# Designing a minibinder for a putative hydrogenase from Pyrococcus furiosus

Target sequence: MKEGDSLLNVAGPLGTPVPMEKFGKILAIGAYTGIVEVYPIAKAWQEIGNDVTTLHVTFEPMVILKEELEKAVTRHIVEPVPLNPNQDFLANMKNVSQRLKEKVRELLESEDWDLVFMVGPVGDQKQVFEVVKEYGVPMKVDLHPIMVDGLEHHHHHH

Starting design: SDSISDYYIFLNIGPDPDDPSKVVVAIALIHKKNLKKAKILIVTIPKKDLSKEKIKELIEKAKNLN

Here is the predicted structure of the unmutated complex.
Amino acid sequence: MKEGDSLLNVAGPLGTPVPMEKFGKILAIGAYTGIVEVYPIAKAWQEIGNDVTTLHVTFEPMVILKEELEKAVTRHIVEPVPLNPNQDFLANMKNVSQRLKEKVRELLESEDWDLVFMVGPVGDQKQVFEVVKEYGVPMKVDLHPIMVDGLEHHHHHH
Amino acid sequence: SDSISDYYIFLNIGPDPDDPSKVVVAIALIHKKNLKKAKILIVTIPKKDLSKEKIKELIEKAKNLN
Repeated sequence: MKEGDSLLNVAGPLGTPVPMEKFGKILAIGAYTGIVEVYPIAKAWQEIGNDVTTLHVTFEPMVILKEELEKAVTRHIVEPVPLNPNQDFLANMKNVSQRLKEKVRELLESEDWDLVFMVGPVGDQKQVFEVVKEYGVPMKVDLHPIMVDGLEHHHHHH
Repeated sequence: SDSISDYYIFLNIGPDPDDPSKVVVAIALIHKKNLKKAKILIVTIPKKDLSKEKIKELIEKAKNLN
């Protein structure tokens, strides 16, 4: 048994189909531009009878698809995080990571969920998984997001 | 004219909800010296047109917004 089987890789645009089933109540999370992959999946889940809540955590000027998601799912939550020009960009990204963890914990503490799904940076997926695991909810991630992180393409990967 | 190296780049590609032969490409650029604004490009293209060259073209198009 592979570790990926328990987390089920829900496909990105180039490959693996998502399981289009009735799970019940779904929290579908997009970090940054990852919301663009979340949108069609969440819409399809809603259309087959799931109760879908989408969560977008991103920098303030990068809020996208807000009106589209509000029309497509039961509830769309946006958590905009200001870019602070007095902090470096990695610190700004950690502010998004912290807001993401806090909001996910808030939702898991206050409501019952059948599935969590996420598209976003691998580090944020891991942090969200640790929170979701505390509440015993199954989680699926896109293991192949196409995301170009400015800091990750510098010399730190060699 | 700016260089693309002056930007932090966020990129995702997702399926088109209405046409399985197409994808949606979302690009957000944040200039390293102006963190209060982002340049946003969201476009739908045929899957067959998706390539590294097309992505580079779209990133340049996003940079030239405004």

All structures and outcomes here were computed by a prediction model, not measured in the lab.

1. The first mutation was A38S, at a binder loop alanine that rested against the target's P61. The design underperformed badly in silico, and the starting sequence remained the working design. The model could no longer place the binder with confidence. A hydroxyl may have been a poor match for the nonpolar proline ring.

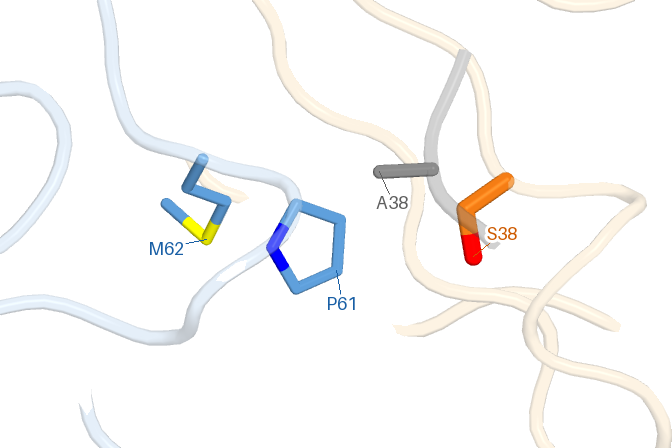
A38S near the target's P61 and M62, with the old side chain gray, the new one orange and target residues blue. Only one of the repeated predictions is pictured each time, with dashes for its possible hydrogen bonds; only those that persist from model to model count as bonds in the text.

2. F10Q replaced a phenylalanine on the binder's first strand that nestled among the target's Y32, T33, M62, F89 and M93. This design was far inferior by the score. No reliable pose emerged, probably because a flexible, polar amide could not stand in for a ring in such greasy surroundings.

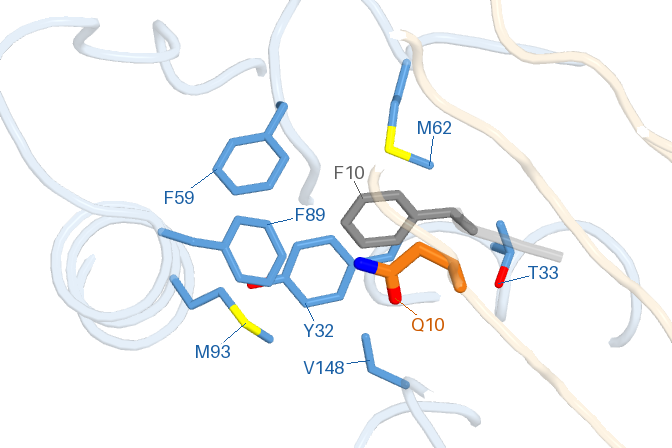
F10Q among target residues including Y32, T33, M62, F89 and M93.

3. F10Y added a hydroxyl to that same ring, and the design underperformed in silico. The tyrosine kept the target's Y32, M62 and F89 and reached F59 and M147, but let go of T33 and M93. Binder P15 and I30 each lost a contact too. Together with F10Q, this suggested a pocket that favored a wholly nonpolar ring.

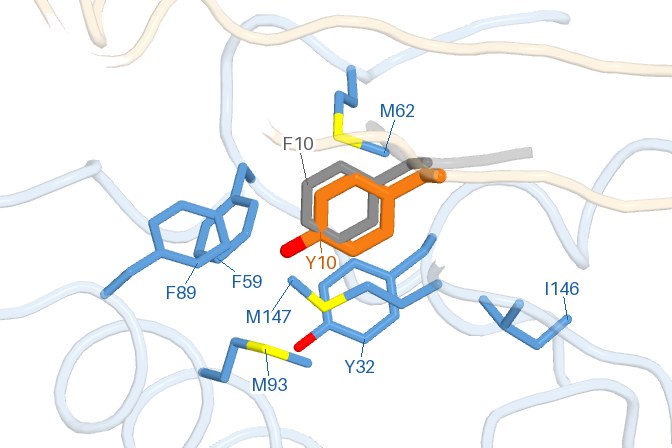
F10Y with target residues including Y32, F59, M62, F89 and M147.

4. K47L changed a binder loop lysine that had no consistent contact with the target. By the score, the design was far inferior, and its pose was uncertain. The contacts did not explain this, though trading an exposed charge for a greasy side chain may have unsettled the loop.

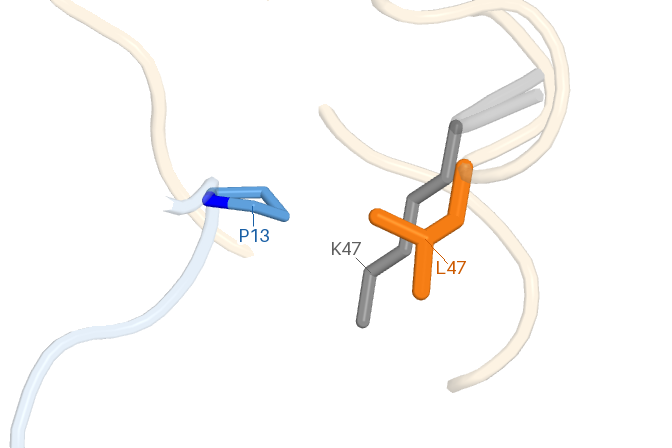
K47L and the target's P13.

5. P17Y put an aromatic ring in place of a binder loop proline that leaned on the target's P40. The design scored about the same and was not kept. The tyrosine touched the target's M20 and A44 as well as P40, and in a shifted pose binder N12 gained a hydrogen bond to target E37. However, binder P15, V24 and A26 lost contacts, so gains and losses may have cancelled.

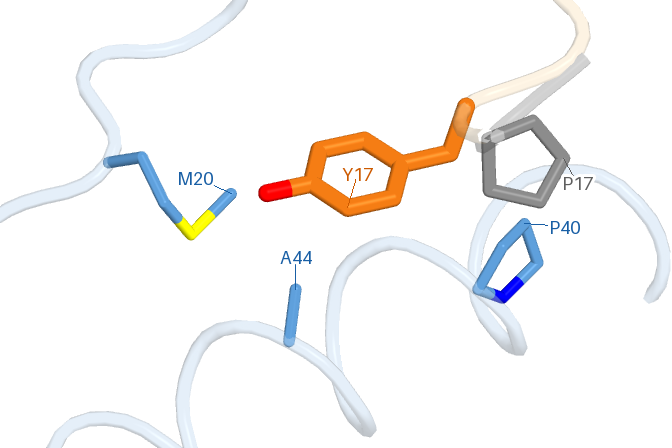
P17Y with the target's M20, P40 and A44, the old binder laid onto the new pose.

6. A28N enlarged an alanine on the binder's second strand that sat against the target's M62. It underperformed by a wide margin in silico, leaving no trustworthy pose. Asparagine was probably too bulky for the space, and its polarity may have added to the cost.

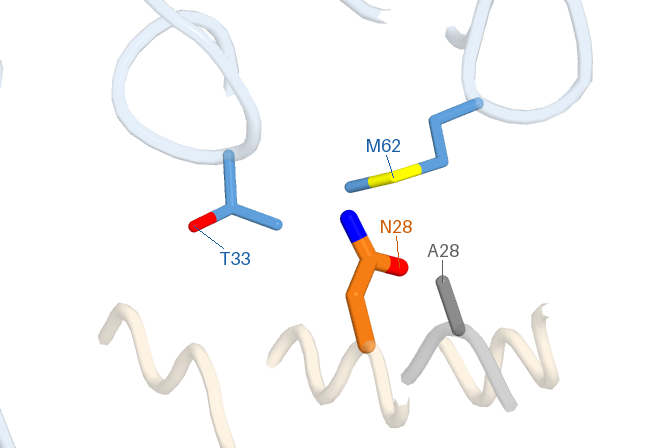
A28N beside the target's T33 and M62.

7. Farther along that strand, I30T replaced an isoleucine tucked against the target's F59, M62, L83 and F89. The result was far inferior by the score, and the model settled on no convincing arrangement. Threonine kept the branched shape, but was likely too small and polar for this hydrophobic cluster.

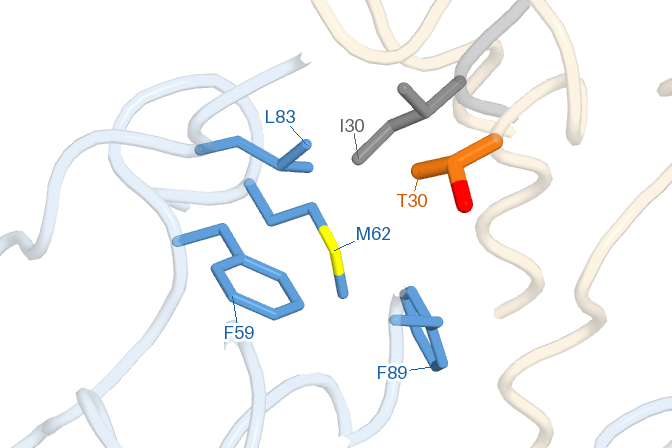
I30T with the target's F59, M62, L83 and F89.

8. V43T swapped a valine on the binder's third strand, with no lasting target contact, for a similarly shaped threonine. This design outperformed the start in silico and became the working design. T43 made no lasting contact either, but the pose moved. Binder I9, P15 and I42 picked up the target's D149, G15 and V36, respectively, while P15 left P40, V24 left V36 and I30 left F59. The benefit was presumably indirect.

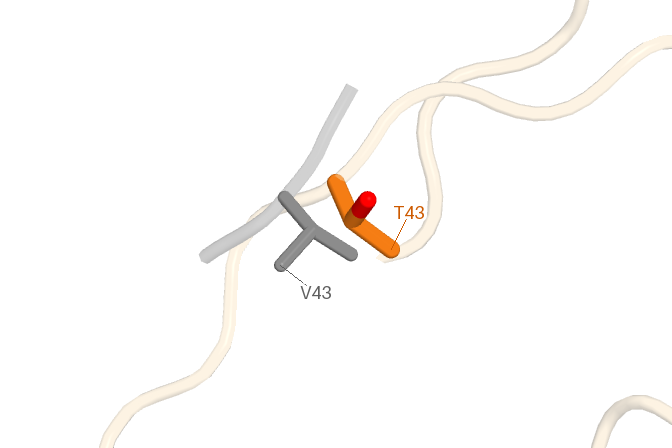
V43T, with no target residue close enough to be drawn.

9. L50I rearranged the branching of a binder loop leucine that only grazed the target's L14. The design was inferior to the working design by the score. The isoleucine found no stable partner, and binder P15 lost the target's G15. Branching nearer the backbone may have suited the loop less well.

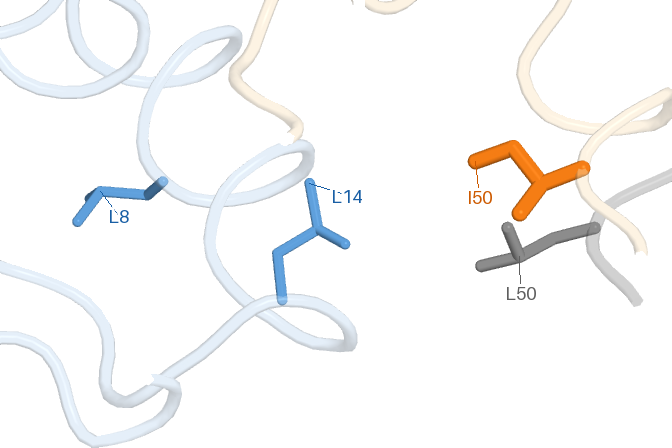
L50I near the target's L8 and L14.

10. A28V returned to the binder alanine facing the target's M62, this time with a nonpolar replacement. It underperformed heavily in silico. Valine touched both T33 and M62 on the target, but the pose shifted and binder I9 lost target D149. The extra bulk probably nudged the binder out of its fit.

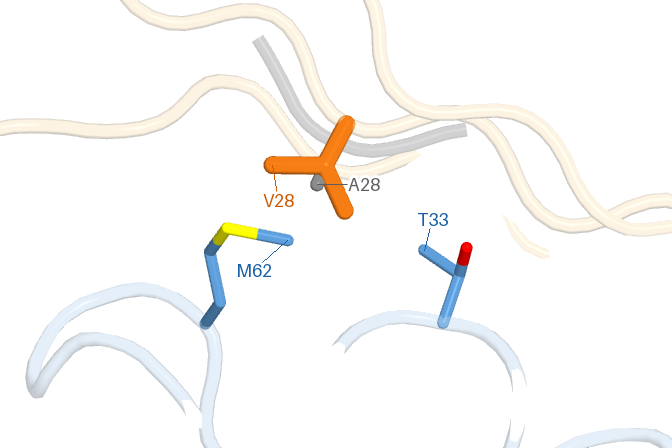
A28V beside the target's T33 and M62.

11. A28I placed a still larger side chain opposite the target's M62. The score put this design far below the working design. Isoleucine, like valine, added a contact with target T33. With polar and nonpolar replacements all faring badly, size was the likeliest problem at position 28.

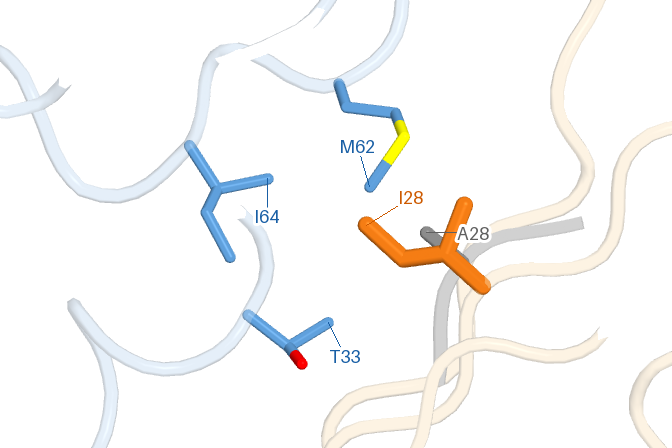
A28I with the target's T33, M62 and I64.

12. I42Y changed an isoleucine on the binder's third strand that lay against the target's V36. The design was much inferior by the score. Tyrosine held on to V36 and reached the target's L65, while binder I9 lost target D149. The large ring may have been hard to accommodate without disturbing the rest of the interface.

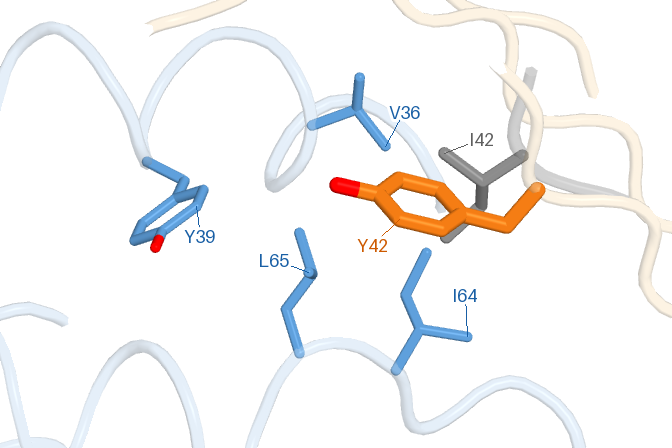
I42Y among the target's V36, Y39, I64 and L65.

13. A26G removed the methyl group that the binder's second strand presented to the target's V36. In silico the design roughly tied with the working design, which stayed in place. Glycine only brushed the target's T33 and V36. Binder F10, P15 and I42 gained contacts while I9 and P15 lost others, so small adjustments may have made up for the missing methyl.

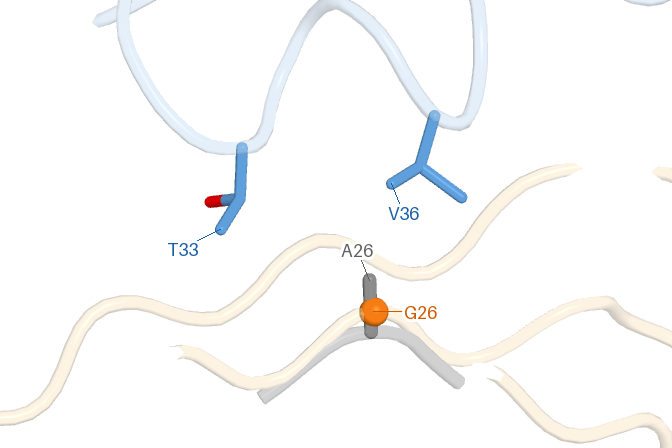
A26G near the target's T33 and V36.

14. V23L lengthened a valine on the binder's second strand that was just within reach of the target's L14. The design underperformed in silico. Yet the leucine made firmer contact with L14, and binder L50 gained the target's A11. These additions did not account for the drop; leucine's weaker preference for strands was one possible cause.

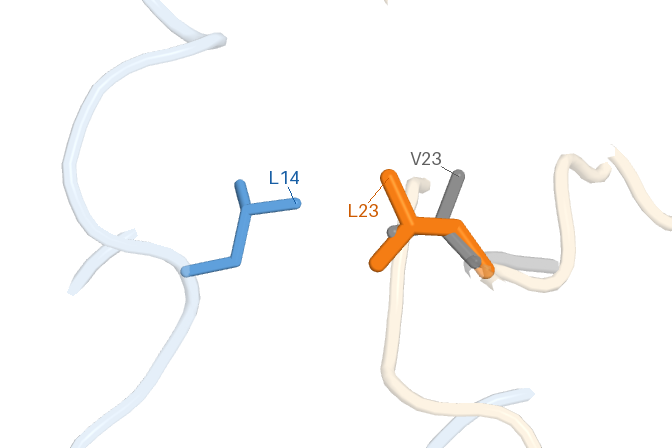
V23L and the target's L14.

15. I27K introduced a charge at a binder second-strand isoleucine that scarcely touched the target's T33. It proved far inferior by the score, with no dependable pose. Strand side chains alternate between faces, so I27 probably pointed away from its neighbors A26 and A28 and toward the binder's core, where lysine would be disruptive.

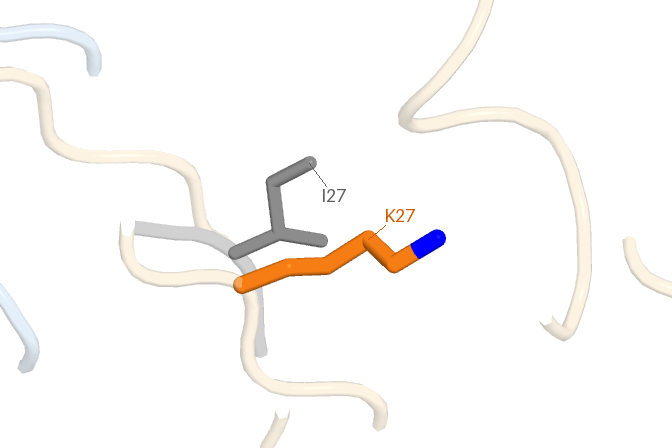
I27K, with no target residue near enough to be drawn.

16. G14H added a side chain to a glycine on the binder's first strand that had only glancing contact with the target's E37. The design was superior by the score and became the working design, carrying V43T with it. Histidine settled against the target's V36 and E37. The pose shifted, and binder N12 formed a hydrogen bond to E37, although I9 lost target D149 and P15 lost target G15. A ring with polar atoms plausibly suited this partly nonpolar, partly acidic patch.

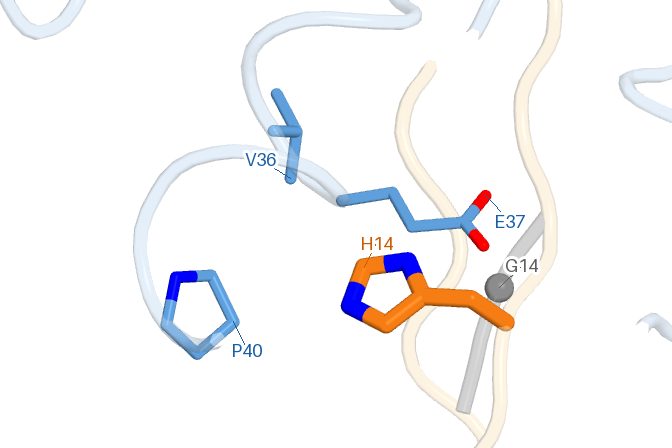
G14H with the target's V36, E37 and P40.

17. P17I revisited the binder loop proline resting on the target's P40. It outperformed the working design in silico and was carried forward. Isoleucine kept the P40 contact, and binder I9 regained the target's D149. A compact, branched side chain may have fitted here better than proline. Tyrosine had made no real difference at this position, though it was tried in an earlier design.

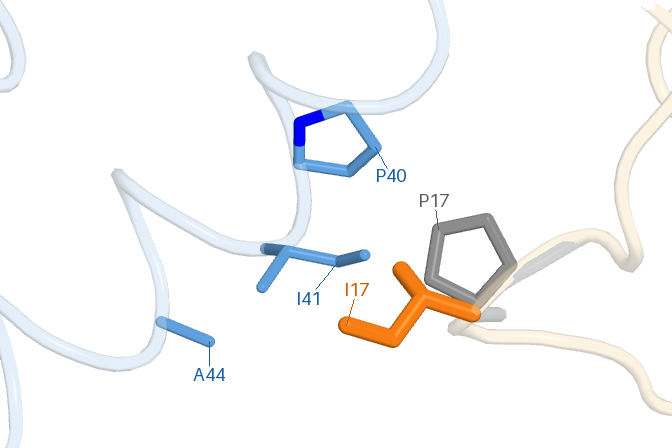
P17I beside the target's P40, I41 and A44.

18. L35A shortened a binder loop leucine that covered the target's L83 and P85. The design was inferior by the score and was set aside. Alanine retained L83 but not P85. Binder I30 and A38 gained the target's F59 and M62, respectively, but I9 lost its backbone hydrogen bond to target V148. Leucine's reach probably helped hold the binder in position.

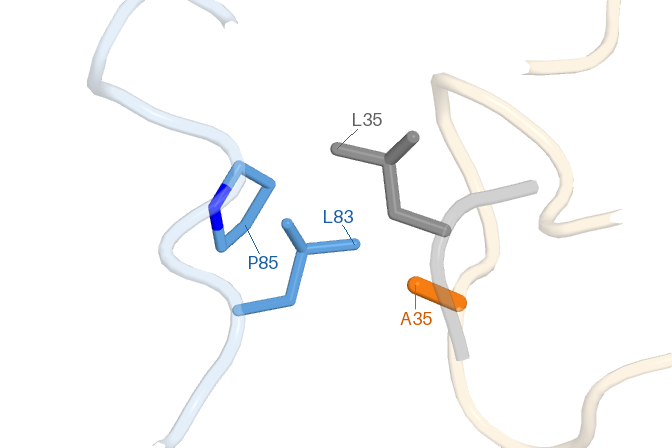
L35A with the target's L83 and P85.

The best design combined V43T, G14H and P17I. It far outperformed the start in silico, and its interface was predicted with confidence.

Final design: SDSISDYYIFLNIHPDIDDPSKVVVAIALIHKKNLKKAKILITTIPKKDLSKEKIKELIEKAKNLN

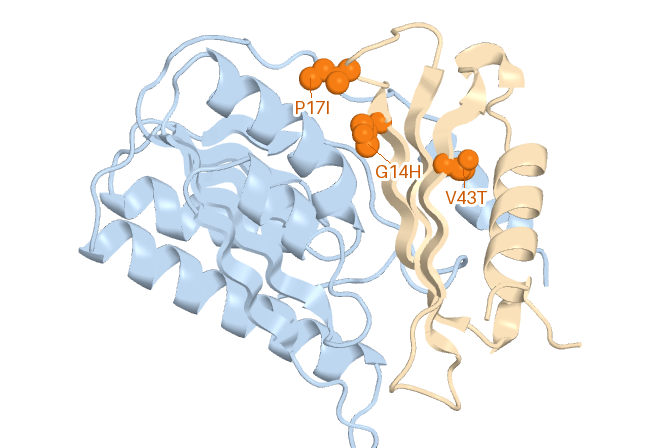
The final complex, with the target pale blue, the binder pale orange and the side chains that differ from the start as orange spheres.

## What the predictions favored

The modelled interface centered on the target's hydrophobic patch around Y32, F59, M62, L83 and F89. The predictions favored phenylalanine at binder position 10 and isoleucine at 30 to fill it, with leucine at 35 reaching the target's L83 and P85. They favored staying small at 28 and 38, where alanines faced the target's M62 and P61.

Along the target's helical stretch from T33 to P40, the preferred binder residues were histidine at 14, isoleucine at 17 and 42, and a small residue at 26. The final model also had hydrogen bonds from binder N12 to target E37, from the I9 backbone to V148 and from the I13 backbone to H144. The binder's helix set K52, I55 and I59 against the target's L7 and L8. None of these hydrogen-bonding or helix residues was mutated, so their importance went untested.

The predictions argued against polar groups at binder positions 10, 30 and 38, and against extra bulk at 28 and 42. Positions with little target contact mattered too: threonine was favored at 43, while V23, I27, K47 and L50 each did better than the replacement tried. Touching more of the target did not by itself improve predicted binding.